# Designing a nanobody against small ribosomal subunit protein bS6

The target, bS6 from Sphingomonadales: MAHYEHVFLARQDLSQAQVDALAASATEIIEANDGKVTKTETWGLKNLAYKIERNRKAHFVLLNIEGPGSVVAELERQTRINEDVIRYMTIRMDEPEDGPSVMMRKNDRERKKRSDREERN

The starting nanobody, numbered sequentially along its chain: QVQLQESGGGLVQAGGSLRLSCAASGITISDGFVAWYRQTPGKQRERIAIIIFGGIKNYVDSVKGRFTISRDDAKNTMYLQMNSLIPEDTAVYYCNLVRSGDTPGITFWGRGTQVTVSS

Modelled complex:
Amino acid sequence: MAHYEHVFLARQDLSQAQVDALAASATEIIEANDGKVTKTETWGLKNLAYKIERNRKAHFVLLNIEGPGSVVAELERQTRINEDVIRYMTIRMDEPEDGPSVMMRKNDRERKKRSDREERN
Amino acid sequence: QVQLQESGGGLVQAGGSLRLSCAASGITISDGFVAWYRQTPGKQRERIAIIIFGGIKNYVDSVKGRFTISRDDAKNTMYLQMNSLIPEDTAVYYCNLVRSGDTPGITFWGRGTQVTVSS
């Protein structure tokens, strides 16, 4: 069982409900292919430093996945043809030397506030 | 050979600042995602800052407003500016590069640099 992180950006003109539906659809694909989503992060609508497929903003979604590599192959196949997704990447998190650590995440549960402050620094 | 080398760590008083650097060789950082992680003893490594495609930056709540990730593609170096440091920021900090174009993306890690914040 390997650990993956799947990041995708959705078109700027989607509603939050539509973005949530994309995340749910990705989760269904993963579960149908012997995988499990262990965490979903939605970072909201973010400004892009450069346009991607004519978008100046995008909705950011990140999924943490446990499963066989075949789950990633199918997830990426479906994501590639989804017109609402303008960019994606899947990252394998398990380095042989580091073992099973889920190093990309375990956001400290201390994230208090989730303050929605801009990251403009 | 791909190598990531962190520098800039050390001992600092609470309220102080540090700037970490991570120079890459054998690979161009402009082709991928850059991130900083940290790890305290007994805990798993956590991602605290990342820059992904589109130049999108994200931070965990515990460092938002205090830390800034950046990259200088011409110098093939990523940075973490850490301001208003508190003792809870004490950890080993690792830089991380994910090369784009691979499926799944291939990750590379630095060796880590210790940051210690004294009260």

Every structure here is predicted, and every outcome is inferred from those predictions rather than measured.

## CDR1 and CDR2 against the target's strands and loop

Does F33V+Y59E make the nanobody bind better? No, predicted binding stays about the same, so the starting design remains the incumbent, the best so far. In CDR1, Phe33 rests on target strand residues Met89 and Ile91, whereas the smaller valine reaches only Met89. In CDR2, Tyr59 has no lasting contact, and glutamate just grazes target Val102. The binder adopts a different pose, which makes either mutation hard to judge.

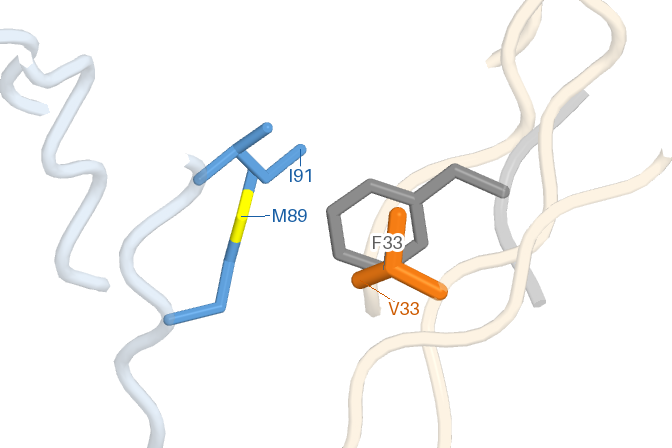
F33V beside target Met89 and Ile91, with the old side chain in gray, the new one in orange and target residues in blue. Here and below, any dashes link polar atoms that lie close in one sampled model; some don't hold up in repeat predictions, and the text doesn't count them.

Is the G54P design likely to gain or lose affinity? It is predicted to lose a great deal. Gly54 in CDR2 uses its backbone to hydrogen-bond with Tyr50 and the backbone of Ala49, both in a target loop. Proline lacks an amide hydrogen and restricts the backbone, so it may break this arrangement, but no reliable pose emerges to confirm that.

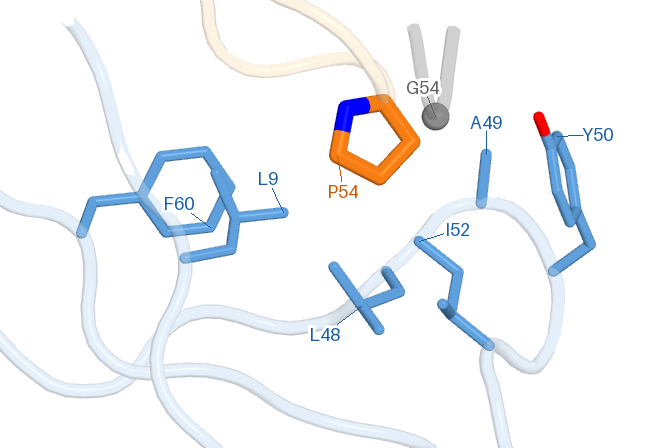
G54P among target Leu9, Leu48, Ala49, Tyr50, Ile52 and Phe60.

Does G54V+R99W hold the target more firmly than the incumbent does? No, far less firmly, by prediction. Branched valine replaces the hydrogen-bonding Gly54, and bulky tryptophan replaces CDR3's Arg99, which only brushes target Met89. The complex cannot be modelled with confidence, so the contacts do not reveal which mutation is responsible.

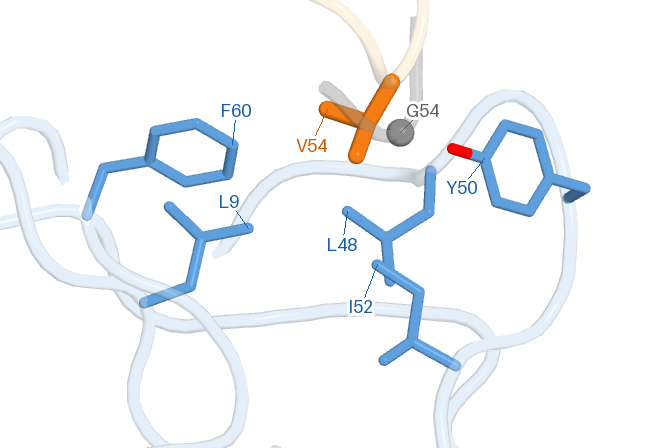
G54V with target Leu9, Leu48, Tyr50, Ile52 and Phe60.

Would you expect F33V+Y59R to destabilise the complex? No, its predicted stability is about the same. The pose again differs, with Val33 keeping target Met89 but losing Ile91, and Arg59 skimming target Val102. Since opposite charges give similar outcomes alongside F33V, charge at binder position 59 probably matters little.

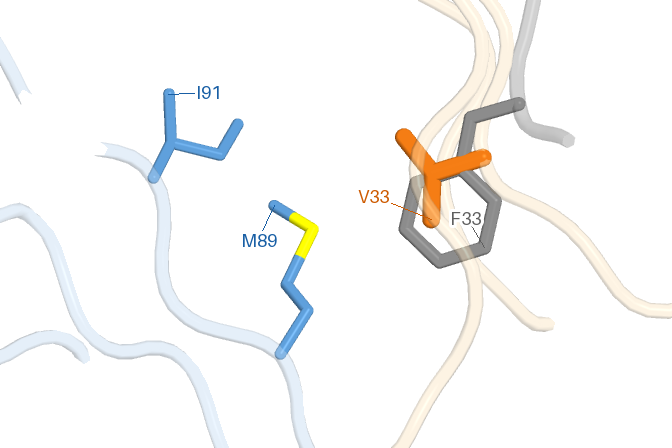
F33V next to target Met89 and Ile91.

Does G54M improve binding? No, computed binding holds roughly level, and the incumbent stays. Methionine gives up glycine's backbone hydrogen bonds and lies against target Leu48, Ala49, Tyr50 and Ile52. As the pose shifts, the binder gains hydrogen bonds to target Lys46 and Arg92, while its Phe53 and Ile56 lose some packing. These gains and losses plausibly cancel.

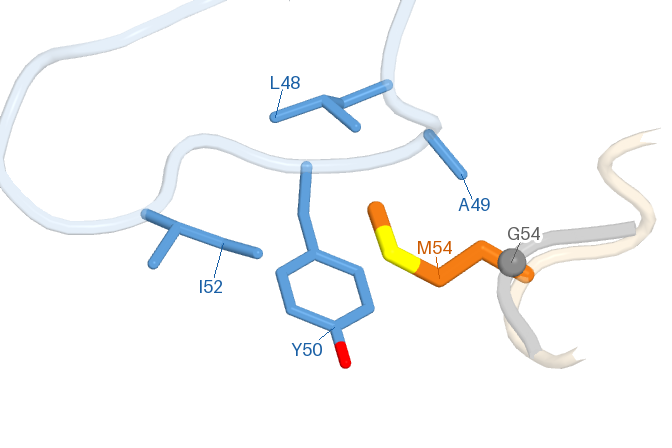
G54M with target Leu48, Ala49, Tyr50 and Ile52, the old binder overlaid on the new pose.

Should F53L raise or lower affinity? It is expected to lower it. In CDR2, the Phe53 ring covers target strand residues Val7, Leu9, Arg87 and Tyr88. In a shifted pose, leucine keeps Leu9 and Arg87 and adds Met89, but leaves Val7 and Tyr88. This patch seems to suit a broad, flat ring better than a smaller branched chain.

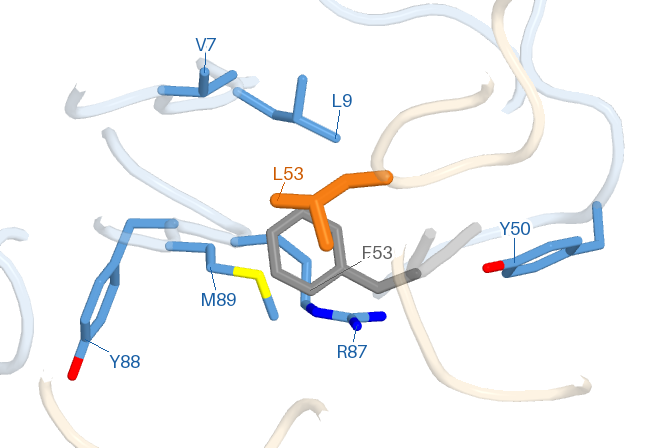
F53L among target Val7, Leu9, Tyr50, Arg87, Tyr88 and Met89.

## CDR3 and CDR2 across the target's sheet

Does G105A leave the target bound more firmly? Yes, the prediction is far firmer binding, and this design becomes the incumbent. Gly105 in CDR3 pairs backbone to backbone with target Thr90. Alanine keeps that hydrogen bond, also bonds to the backbone of target Arg92, and nestles against Met89 and Ile91. The pose adjusts, bringing binder Pro104 onto target Val72. The added methyl probably buries hydrophobic surface while steadying the loop along the strand.

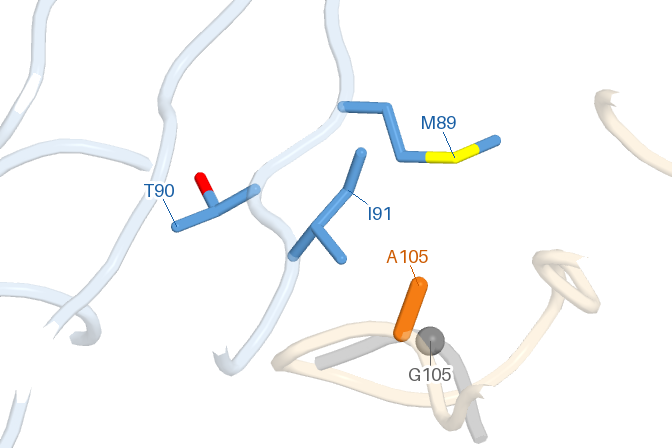
G105A beside target Met89, Thr90 and Ile91.

Would I56K+V98D destabilise the complex? Yes, severely, according to the prediction. Ile56 in CDR2 sits among target Leu9, Trp43, Lys46, Leu48 and Phe60, while Val98 in CDR3 touches target Ile91. Both mutations put charges into mostly nonpolar surroundings, where shedding water is costly. That is a plausible cause, but the new pose is too uncertain to check it.

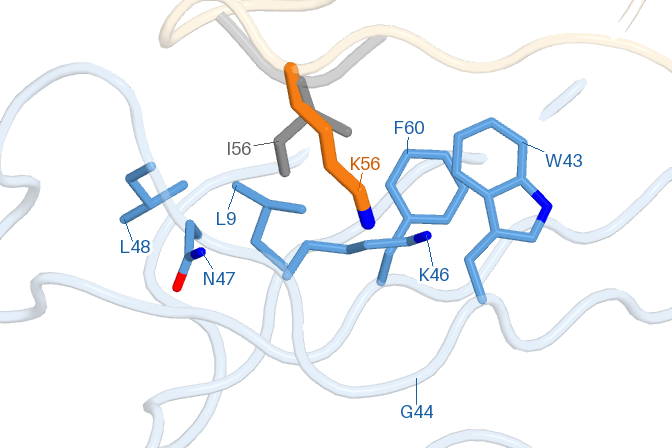
I56K, overlaid on the earlier design's pose, with target Leu9, Trp43, Gly44, Lys46, Asn47, Leu48 and Phe60.

Does I56V+P104I make the nanobody bind better? Yes, predicted binding goes up, and both mutations join G105A in the incumbent. The shorter Val56 retains only target Lys46 and Phe60. In CDR3, Ile104 keeps proline's contacts with target Val72, Thr90 and Arg92, and trades Tyr4 for Ile91. The binder shifts, so that its Arg47 forms a salt bridge with target Glu41 and its Ile50 meets target Trp43, although its Thr103 loses a hydrogen bond to target Glu76. The benefit may come from this reseating, and neither mutation can be credited alone.

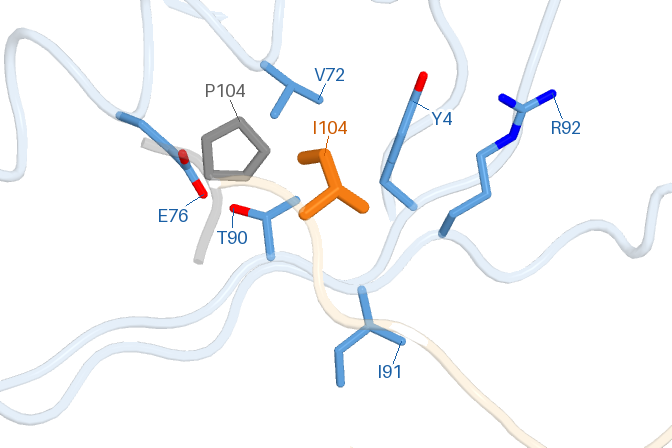
P104I with target Tyr4, Val72, Glu76, Thr90, Ile91 and Arg92.

Is T107Q likely to gain or lose affinity? A loss is predicted. Thr107 in CDR3 scarcely reaches target Ile91 and Arg92, whereas the longer glutamine leans on Ile91 and hydrogen-bonds to the Arg92 backbone. However, the pose moves, breaking the salt bridge to target Glu41 and some packing against target Trp43 and Val7. The local gain apparently costs more elsewhere.

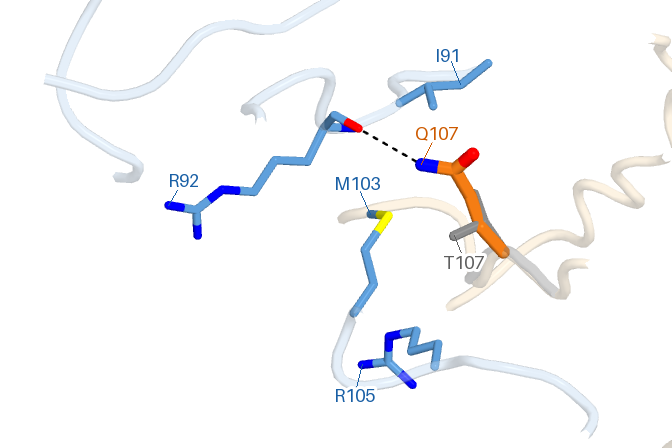
T107Q with target Ile91, Arg92, Met103 and Arg105, the old binder overlaid on the new pose.

Does G55F hold the target more firmly than the incumbent does? No, the modelled hold is far weaker. Gly55 in CDR2 only grazes target Tyr50, while phenylalanine presses against both Ala49 and Tyr50. In the shifted pose, binder Gly54 loses its backbone bond to target Ala49, and binder Ile104 leaves target Thr90 and Ile91. The ring may be levering the binder out of position.

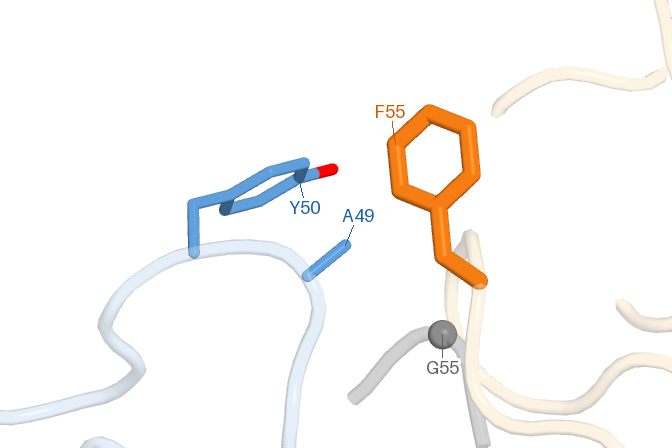
G55F beside target Ala49 and Tyr50, the old binder overlaid on the new pose.

## The hydrophobic face and the neighbouring helices

Would you expect I52Y+F53W to destabilise the complex? No, it is predicted to be stabilised, and both CDR2 mutations enter the incumbent. Binder Tyr52 keeps isoleucine's contacts with target Val7, Trp43 and Phe60 and adds a hydrogen bond to Glu5. Trp53 keeps target Leu9, Arg87, Tyr88 and Met89 and exchanges Phe60 for Val7. The accompanying shift brings framework Asp61 against target helix residue Val102 but breaks the salt bridge to target Glu41. Large aromatics seem to suit this face, although their separate contributions are unknown.

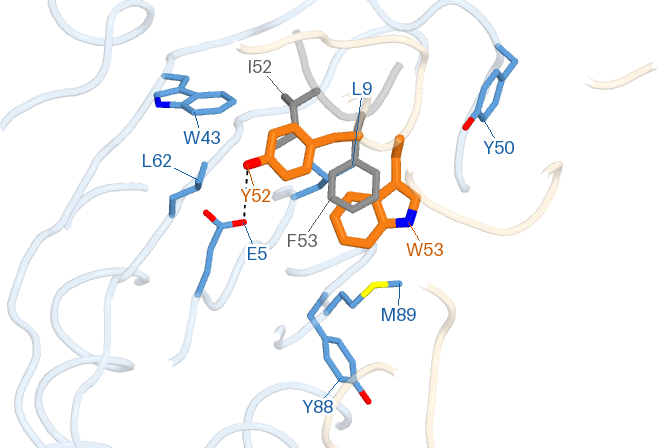
I52Y+F53W among target Glu5, Leu9, Trp43, Tyr50, Leu62, Tyr88 and Met89.

Does S100T+I104R improve binding? No, it is computed to bind worse. In CDR3, Thr100 sits more closely on target Met89 than serine does. Ile104, which now lies against target Tyr4 and Val72, gives way to an arginine that instead hydrogen-bonds to the backbone of target Gly69. The pose shifts, and the framework loses its contacts with target Val102 and Arg105. Lost hydrophobic packing may contribute to the decline.

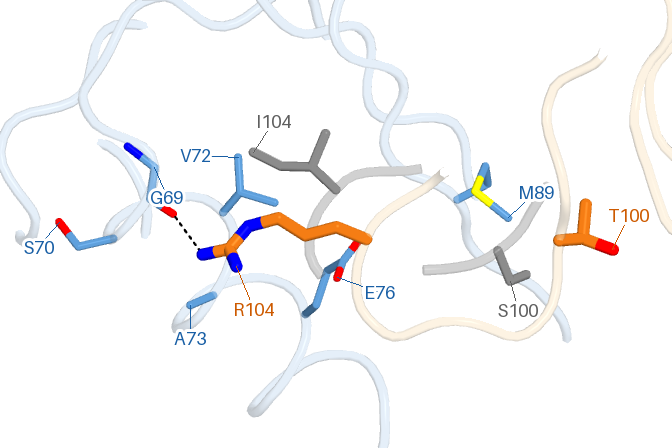
S100T+I104R with target Gly69, Ser70, Val72, Ala73, Glu76 and Met89, the old binder overlaid on the new pose.

Should G54V+N58S raise or lower affinity? Predicted affinity falls sharply. Val54 keeps the backbone bond to target Ala49 and touches Leu48, Ala49 and Tyr50, but loses the hydrogen bond to Tyr50. Further along CDR2, serine gives up Asn58's contact with target Trp43, and the shifted CDR3 also loses packing. Both designs containing G54V fare badly, which casts suspicion on valine without isolating it.

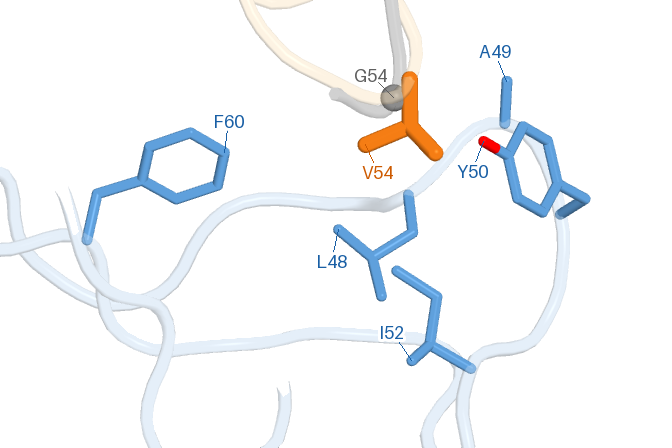
G54V among target Leu48, Ala49, Tyr50, Ile52 and Phe60.

Does Y52D+G54N leave the target bound more firmly? No, it is predicted to be held far less firmly. Aspartate removes the ring that covers target Val7, Trp43 and Phe60, and could repel target Glu5. Asparagine may also disturb the backbone bonds that Gly54 makes with the target loop. Without a dependable pose, both explanations remain conjecture.

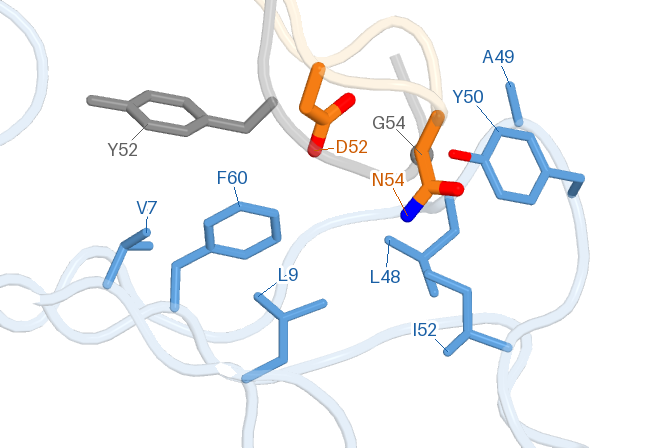
Y52D+G54N, overlaid on the earlier design's pose, with target Val7, Leu9, Leu48, Ala49, Tyr50, Ile52 and Phe60.

Would W53L+K57L destabilise the complex? Yes, a large destabilisation is expected. Leu53 retains target Arg87 and Met89 but loses Val7, Leu9 and Tyr88. In the same loop, Lys57 has only a glancing contact with target Met103, and leucine makes none that lasts. The pose also draws binder Asp61 off target Val102 and Arg105. Given the earlier F53L result, losing the ring probably explains part of the drop.

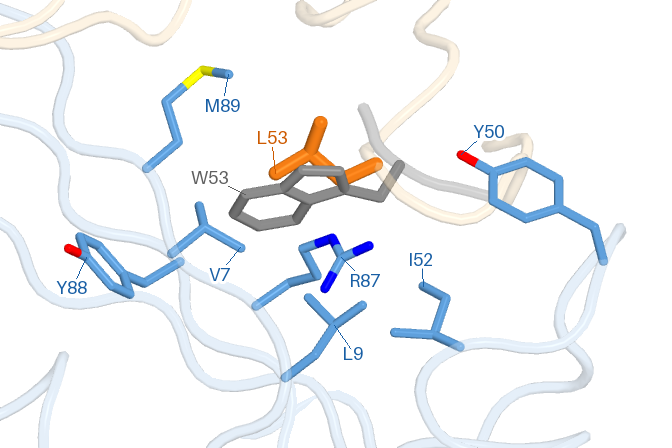
W53L with target Val7, Leu9, Tyr50, Ile52, Arg87, Tyr88 and Met89.

Does I104D make the nanobody bind better? No, predicted binding is worse. Isoleucine's contacts with target Tyr4 and Val72 disappear, and aspartate finds no stable partner. Neighbouring binder Ala105 also loses its backbone bond to target Thr90 and its contact with Ile91. Together with the arginine design, this suggests that position 104 favors a nonpolar side chain over either charge.

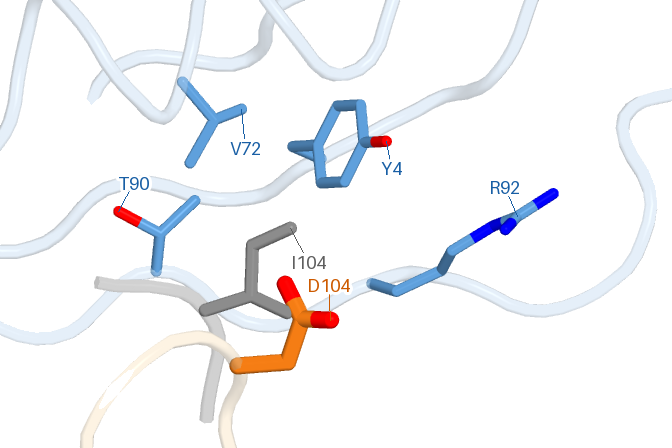
I104D beside target Tyr4, Val72, Thr90 and Arg92.

Is G54M+V98W likely to gain or lose affinity? It is predicted to lose affinity. Met54 exchanges glycine's backbone bonds for packing against target Leu9, Lys46 and Leu48, while Trp98 keeps target Ile91 and adds Arg92. As the pose shifts, binder Asp31 gains polar contacts with target Tyr50 and Arg87, but binder Asn58 and Asp61 lose their partners. G54M alone is neutral in the starting design, but the background differs here, so tryptophan cannot simply take the blame.

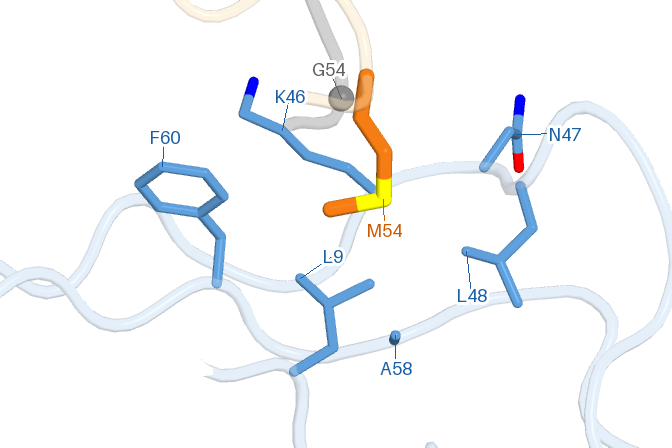
G54M with target Leu9, Lys46, Asn47, Leu48, Ala58 and Phe60, the old binder overlaid on the new pose.

## The whole interface

The best design carries I52Y+F53W+I56V+P104I+G105A. Its interface is modelled confidently, and it is predicted to bind far better than the starting nanobody.

Its sequence: QVQLQESGGGLVQAGGSLRLSCAASGITISDGFVAWYRQTPGKQRERIAIIYWGGVKNYVDSVKGRFTISRDDAKNTMYLQMNSLIPEDTAVYYCNLVRSGDTIAITFWGRGTQVTVSS

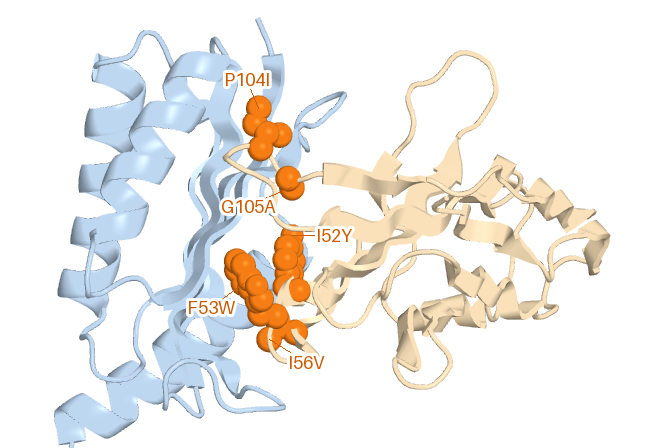
The final complex, with the target in pale blue, the binder in pale orange and side chains that differ from the start as orange spheres.

The predictions favor a binder that covers the target's hydrophobic strands and pairs with its backbone. The clearest single gain is alanine at binder position 105, which fits against target Met89 and Ile91 while bonding to Thr90. In CDR2, they favor tyrosine at 52, reaching target Glu5, together with tryptophan at 53, spanning target Val7, Leu9 and Arg87 to Met89. Nonpolar side chains appear to suit binder positions 56, facing target Phe60; 98, facing Ile91; and 104, facing Tyr4 and Val72. Framework Arg45, Arg47 and Asp61 add salt bridges to target Asp94, Glu5 and Arg105, respectively, though no mutation tests them directly.

The predictions also favor keeping glycine at binder positions 54 and 55, beside the target loop, although methionine at 54 is tolerated in the starting design. They argue against proline at 54, phenylalanine at 55, leucine at 53, glutamine at 107 and charge at 104. Less certainly, because the mutations come paired, they discourage valine at 54 and charge at 52, 56 or 98. A new local contact appears worthwhile only if it does not cost more across the rest of the interface.